Designing a minibinder against a Nudix hydrolase domain protein

The binder covers a surface of a Nudix hydrolase domain-containing protein from Phyllobacteriaceae that spans a helix, several strands and neighbouring loops, mixing aromatic side chains with arginines and lysines. Every structure and binding outcome described here is computed rather than measured.

Target sequence: MRSALRPSTLRSSPTPTVMERTRYGALPWRRTKQGEIKILLVTSRDEERWQLPSALTSDDRTPRQMAMTEAFEKAGVFGHLDPNPLGSYTSVLARPSTVVLYGLKVRGTLTHWPERVRRKRRWFFLNDAANAVTDLELKRLFSSLDANPGFLEPLREAA

Starting binder, a 93-residue minibinder: DEEYYERLIRIVRKIRKIINAPELNEEDLEELKKLLVSKDDDDEDDEIDEPFLLLEYVMKKGNPKKTKEALKEILKVIEDFMEFNGIDIDFLN

Predicted structure:
């Protein structure tokens, strides 16, 4: 990369700075046998905080492809990703950024995934997830979903 | 990274081999099981209809038809993921 490798005459073409501050991520979810919703969180790299998998925009990937890729790389899961964002929040805990989230109904879970040794993953009931994160907007989002879990199933439209 | 996508391609090829064989090979199934299902997280209350989790369950029951059905669903999930990311499984080795 870096530095790498690389790199740096190739940086002669700047990307728009607004795009560098938007992150795309997934909210991976599943339903228990009792019908309750759990969501998957991953730890930050220093293992101090629980968060959703997300990344800054890059390359030729669409926002939905970025959300799916981040769930795969950070959490080892994939499945059915909603066509429209569930919502967004402003993250202020690491670098200020807007995080656009897509609901992800998990259909596949791997035992080995790219960031397995750097991050833990854990399934939380929505109210427990709200208590586990420190970002106030994310707490509010999880609490809202807990009150109205139907927001996670927007694909009820007729085929 | 790329090695994990290549790993998924190898899993797809193994599943296709098992499904298309006249009989299920237990050694191939055990190798595949180690790659797909997790024993690290004990969430016994989780939804069972996730295809990756169902494979171990149906293999314990010893039902070849349900085992093939689970494998076909797992195959579909991985193929859809690869297609979503613009990766043509049949074009890669």

Each mutant is made from, and compared with, the best design so far, called the working design. Substitutions always refer to the binder.

Does the Asp41Glu/Val77Ala/Gly86Ala mutant hold onto the target as well as the starting design? No, it is predicted to hold on far less well. Originally, loop residue Asp41 forms a salt bridge with target Arg121, Val77 in helix 4 rests against target Phe78 and Arg107, and Gly86 grazes target Gln65. The mutant cannot be placed reliably, so its contacts are unknown. Shrinking valine may remove useful nonpolar surface, but no single substitution can be blamed.

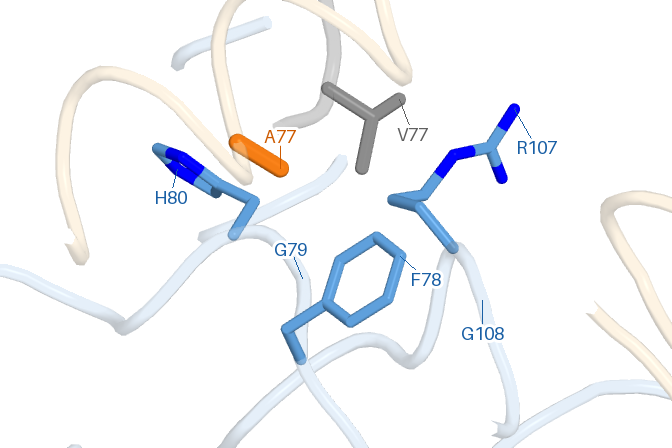
Val77Ala near target Phe78 and Arg107, with the old side chain in gray, the new one in orange and target residues in blue. Here and below, any dashes link polar atoms that lie close in one sampled model; the description keeps to bonds found in a majority of the models.

Consider Ser38Tyr/Asp43Leu/Phe52Val. Does it raise, lower or preserve predicted binding? It lowers it sharply, leaving no trustworthy model of the complex. Ser38 in helix 2 lies at the fringe of target Thr111 and Arg121, loop residue Asp43 pairs with target Lys38, and Phe52 in helix 3 covers target Phe78, Gly108 and Thr109. Added bulk, a lost charge and a lost aromatic ring are all plausible causes.

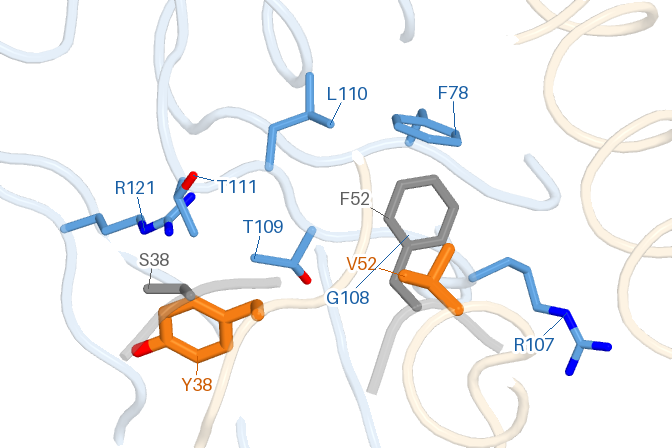
Phe52Val and Ser38Tyr beside target Phe78, Gly108, Thr109, Thr111 and Arg121.

Is binding impaired by Asp45Glu/Asp46Phe/Asp80Glu? Not at all; predicted binding is greatly enhanced. In the binder's acidic loop, Glu45 keeps the backbone hydrogen bond to target Lys33, and its longer side chain reaches target Lys38 for a salt bridge. Phe46 gives up the aspartate's salt bridge with target Arg30 but nestles against Arg30, Thr32, Lys38 and Trp123. Long basic side chains have nonpolar stems, which, together with the tryptophan, probably suit a ring. Glu80 in helix 4 only brushes target His80. The loop substitutions look the likelier contributors, though neither is tested alone. This mutant becomes the working design.

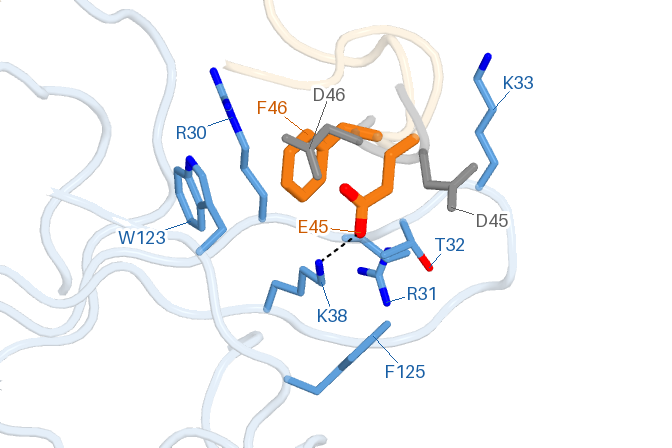
Asp46Phe and Asp45Glu among target Arg30, Thr32, Lys33, Lys38 and Trp123.

If I introduce Asp1Glu/Asp43Pro/Leu53Ala, does binding go down? Yes, it is predicted to drop. The binder's first residue loses its backbone hydrogen bond to target Glu73, and trimming Leu53 in helix 3 removes its packing against target Arg30. Pro43 gains a backbone hydrogen bond to target Lys33, which Asp43 scarcely reached, but this apparently does not compensate. The working design stays.

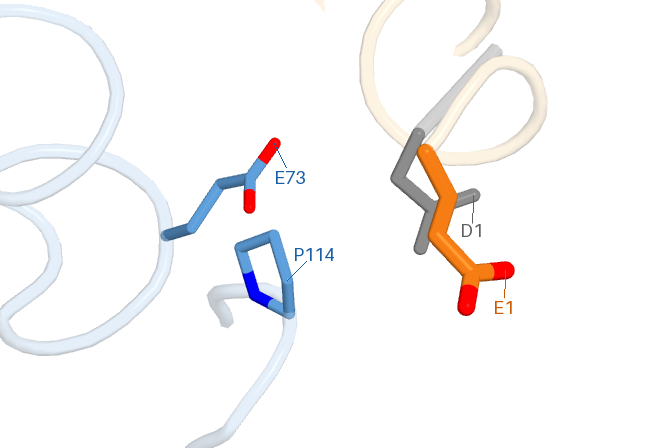
Asp1Glu next to target Glu73 and Pro114.

Which way is Lys39Val/Asp40Ile/Glu50Ser predicted to shift affinity? Upward; affinity likely rises. Neither Lys39, in helix 2, nor Asp40, just beyond it, had a lasting target contact. Now the Val39 backbone hydrogen-bonds to target Thr111, in place of bonds from binder Lys34 and Leu35, and Ile40 packs against target Phe78. Ser50 surrenders the glutamate's salt bridge with target Arg30 and its packing on Val106 and Arg107. Extra nonpolar cover for Phe78 may outweigh that loss. All three substitutions are carried into the working design.

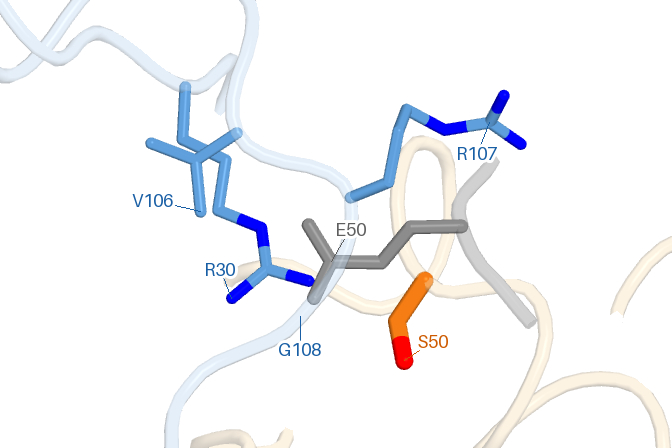
Glu50Ser near target Arg30, Val106, Arg107 and Gly108.

Does the Tyr4Ile/Glu83Asp/Asn85Val mutant hold on as well as before? No, its predicted grip is much weaker. Tyr4 in helix 1 spans target Phe72, His112, Trp113 and Pro114; isoleucine reaches Leu110 but leaves the histidine and tryptophan. In helix 4, Val85 packs on target Met68 but cannot make the asparagine's hydrogen bond to Thr69. Position 83 stays out of contact. Binder Leu8 and Ile40 also leave target Phe78, suggesting that the disturbance spreads. The mutant is set aside.

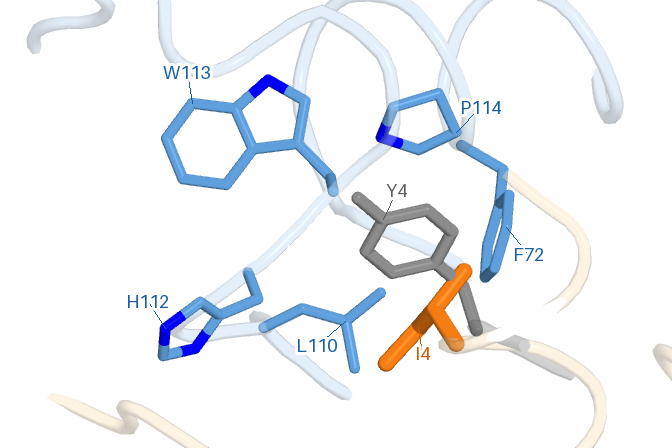
Tyr4Ile against target Phe72, Leu110, His112, Trp113 and Pro114.

Consider Glu44Asp/Val77Ala/Ile89Val. What happens to predicted binding? It falls steeply. Loop residue 44 goes from grazing target Lys33 to a backbone hydrogen bond with it, and position 89 has no stable contact either way. Ala77, however, hardly reaches target Phe78 and loses Arg107, while binder Leu8 lets go of target Phe72 and Phe78. Both mutants carrying Val77Ala fare badly, which suggests, without proving, that alanine is too small here.

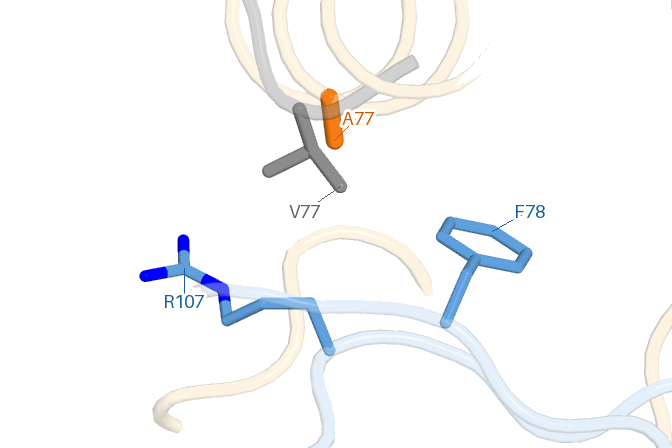
Val77Ala facing target Phe78 and Arg107.

Is binding impaired by Tyr5Arg/Ser38Pro/Asp42Met? Yes, severely in the prediction, which finds no dependable binding arrangement. In the working design, Tyr5 in helix 1 leans on target Phe72, the Ser38 backbone bonds to target Thr111, and loop residue Asp42 ties down target Arg30 and Thr109 through a salt bridge and hydrogen bonds. Methionine cannot replace that carboxylate, proline may distort helix 2, and arginine brings charge to an aromatic contact. Any of these could be responsible.

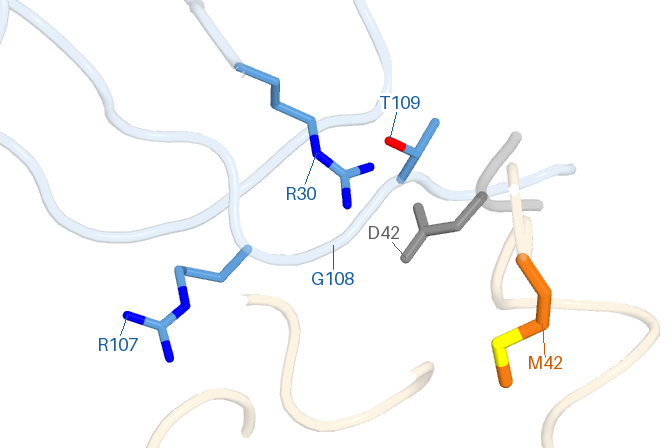
Asp42Met near target Arg30, Arg107, Gly108 and Thr109.

If I introduce Glu47Lys/Asp49Asn/Phe81Tyr, does binding go down? Yes, predicted binding drops a long way, and the binder sits differently. Loop residue 47 moves from target Lys33 to Gln65. Asp49 had a salt bridge with target Lys105 and hydrogen bonds to Arg31 and Arg107, whereas Asn49 meets target His80 and Leu81. In helix 4, Phe81 had packed on target Met68, Phe72 and Phe78; Tyr81 finds no steady partner. A less acidic loop may suit the basic patch poorly, and a hydroxyl may be unwelcome on the nonpolar one.

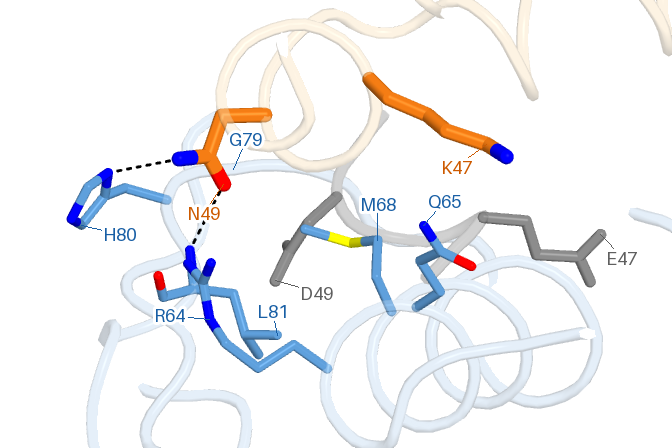
Asp49Asn and Glu47Lys near target Gln65, His80 and Leu81, with the old binder laid onto the new pose.

Which way is Asp1Tyr/Tyr4Leu/Val77Trp predicted to shift affinity? Downward, and by a wide margin. Leu4 retains only target Phe72, while Tyr1, replacing an aspartate that just skirted Pro114, takes over target His112, Trp113 and Pro114. Trp77 keeps target Phe78 but loses Arg107. Binder Tyr5 and Leu8 both leave Phe72, so moving the tyrosine and enlarging position 77 may unseat helix 1. The working design is unchanged.

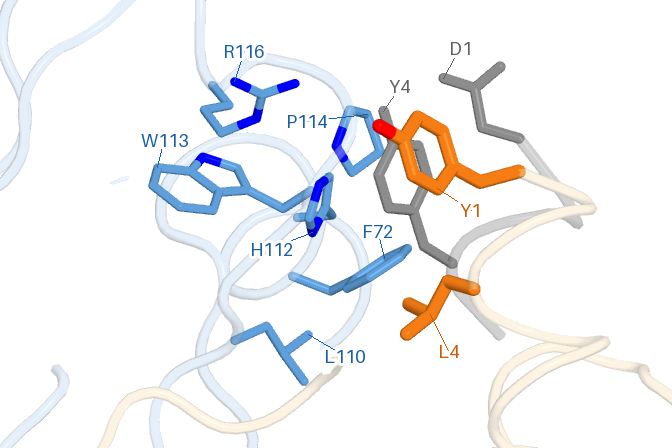
Tyr4Leu and Asp1Tyr beside target Phe72, His112, Trp113 and Pro114.

Does the Tyr4Trp/Asp42Gln/Phe84Tyr mutant hold on as well as before? No, it is expected to bind much more weakly. Trp4 keeps the tyrosine's partners except target Trp113. Neutral Gln42 loses the aspartate's links to target Arg30 and Thr109. In helix 4, Tyr84 still packs on target Gln65 and Met68, but trades packing on Arg64 for a hydrogen bond to it and loses the backbone bond to Gln65. The lost carboxylate is a strong suspect, since methionine at 42 also accompanies a large decline.

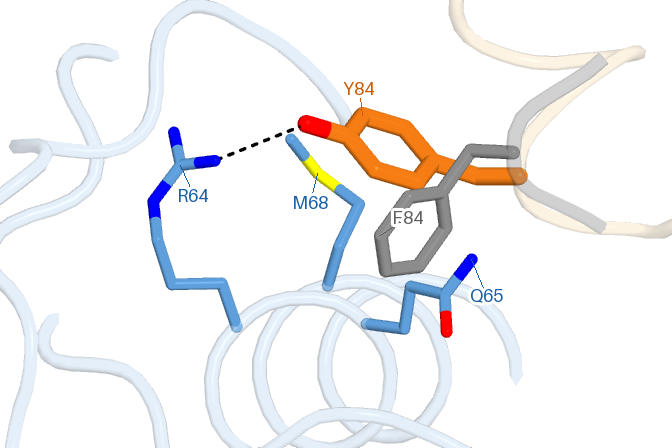
Phe84Tyr near target Arg64, Gln65 and Met68, with the old binder laid onto the new pose.

Consider Tyr4Ala/Val39Phe/Ser50Asn. Is predicted binding raised, lowered or preserved? It is lowered greatly. Ala4 touches target Phe72 and Pro114 but misses His112 and Trp113. Phe39 keeps the bonds to target Thr111, as befits a backbone interaction. Asn50 packs on target Arg30, which serine barely reached, while binder Asp42 loses its salt bridge to that arginine and Ile40 leaves target Phe78. The cost may therefore lie in both helix 1 and the loop.

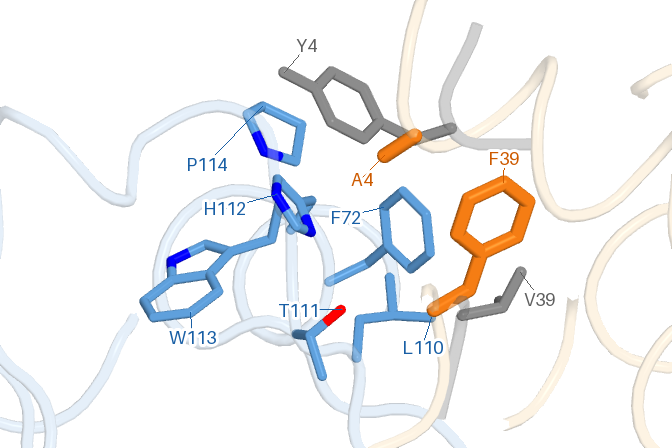
Tyr4Ala and Val39Phe near target Phe72, Thr111, His112, Trp113 and Pro114.

Is binding impaired by Ser50Thr/Pro51Trp/Phe84Met? Yes, the predicted loss is large, and the binder's position becomes uncertain. Ser50 is only marginally in contact, but Pro51, at the start of helix 3, sits against target Arg107, and Phe84 lies across target Arg64, Gln65 and Met68. Tryptophan replaces a small, rigid residue with a bulky one, and methionine lacks a flat ring, though the contacts cannot say which matters.

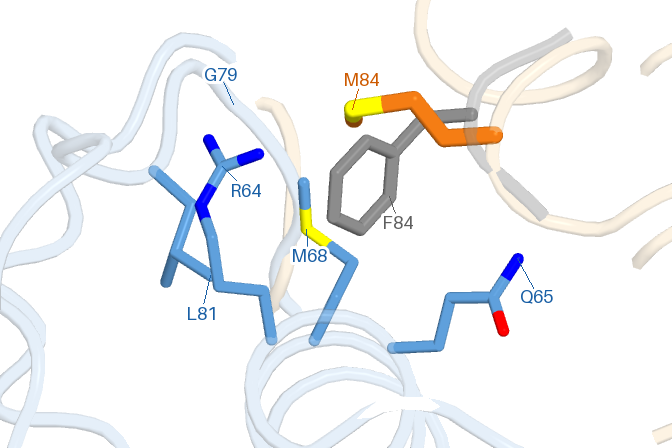
Phe84Met near target Arg64, Gln65 and Met68, with the mutant laid onto the earlier design's pose.

If I introduce Tyr4Ala/Glu47Asp/Phe52Ser, does binding go down? Yes, predicted binding drops heavily. Ala4 now reaches only target Phe72, and Ser52 abandons the phenylalanine's contacts with target Phe78 and Gly108. Residue 47 exchanges packing on target Lys33 for a backbone bond to Arg31. Removing both rings probably leaves the target's aromatic patch poorly covered.

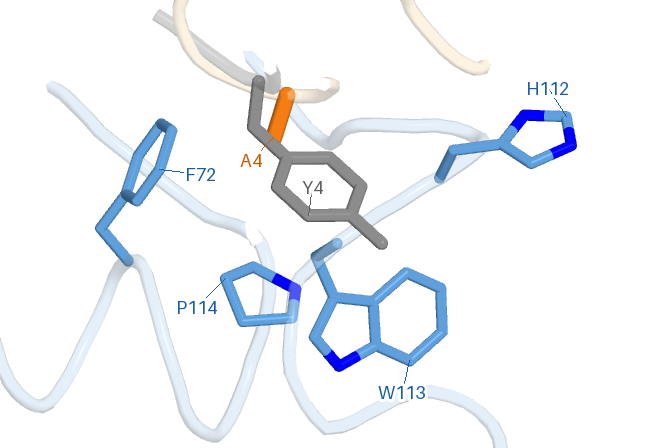
Tyr4Ala opposite target Phe72, His112, Trp113 and Pro114.

Which way is Tyr5Arg/Leu8Arg/Phe81Tyr predicted to shift affinity? Far downward, with no credible bound structure. Tyr5, Leu8 and Phe81 all pack on target Phe72, and the latter two also meet Phe78. Putting charges and a hydroxyl into this largely nonpolar cluster probably disrupts it.

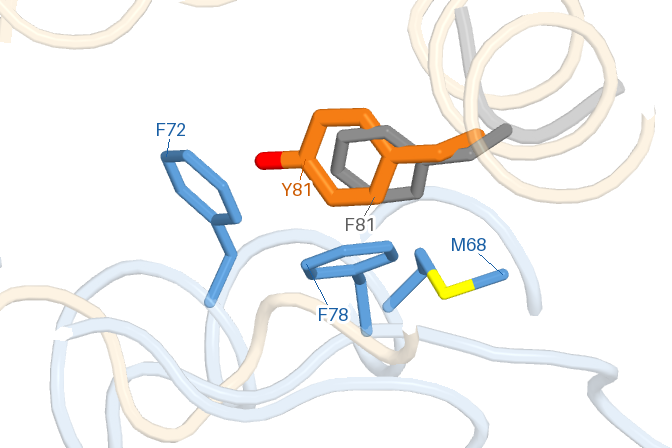
Phe81Tyr near target Met68, Phe72 and Phe78, with the mutant laid onto the earlier design's pose.

Does the Tyr5Asp/Glu47Ile/Ser50Glu mutant hold on as well as before? No, it is predicted to hold on far less well, and its placement is unresolved. Aspartate removes the ring that meets target Phe72, and isoleucine removes an acid beside target Lys33. Glutamate at 50, near target Arg30 and Arg107, restores a residue that earlier designs accommodate, so the other substitutions seem likelier causes.

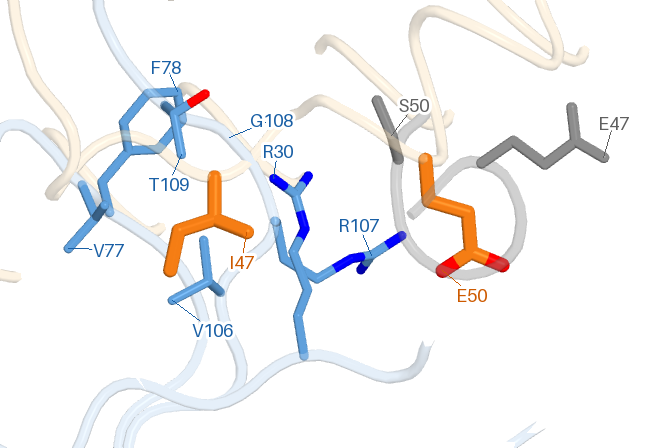
Ser50Glu and Glu47Ile with target Arg30, Phe78, Val106 and Arg107, the mutant being laid onto the earlier design's pose.

The best design overall carries Lys39Val/Asp40Ile/Asp45Glu/Asp46Phe/Glu50Ser/Asp80Glu. It is predicted to bind far better than the starting design, and its interface is modelled with confidence.

Final sequence: DEEYYERLIRIVRKIRKIINAPELNEEDLEELKKLLVSVIDDDEEFEIDSPFLLLEYVMKKGNPKKTKEALKEILKVIEEFMEFNGIDIDFLN

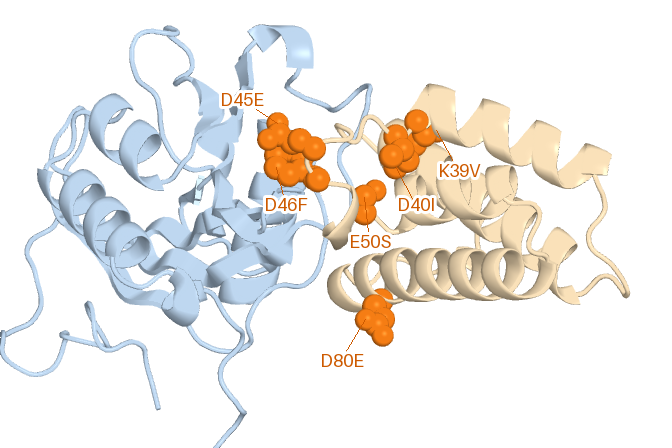
The final complex, with the target in pale blue, the binder in pale orange and side chains that differ from the start as orange spheres.

The predictions favor close nonpolar cover for target Phe72 and Phe78: aromatic rings at binder positions 5, 52 and 81, and aliphatic side chains at 8, 40 and 77. Binder Tyr4 extends this cover to target His112, Trp113 and Pro114, while Phe84 and Asn85 engage the target helix with a ring and a hydrogen bond.

Along the basic patch, they favor binder acids at 41, 42, 45 and 49, facing target Arg121, Arg30, Lys38 and Lys105 respectively, plus phenylalanine at 46 against target Trp123 and backbone hydrogen bonds to target Thr109 and Thr111. They argue against replacing Tyr4, resizing Val77, shrinking Phe52, neutralizing Asp42 or Asp49, and adding charge or polarity around target Phe72. Because every mutant combines substitutions, these preferences remain inferences.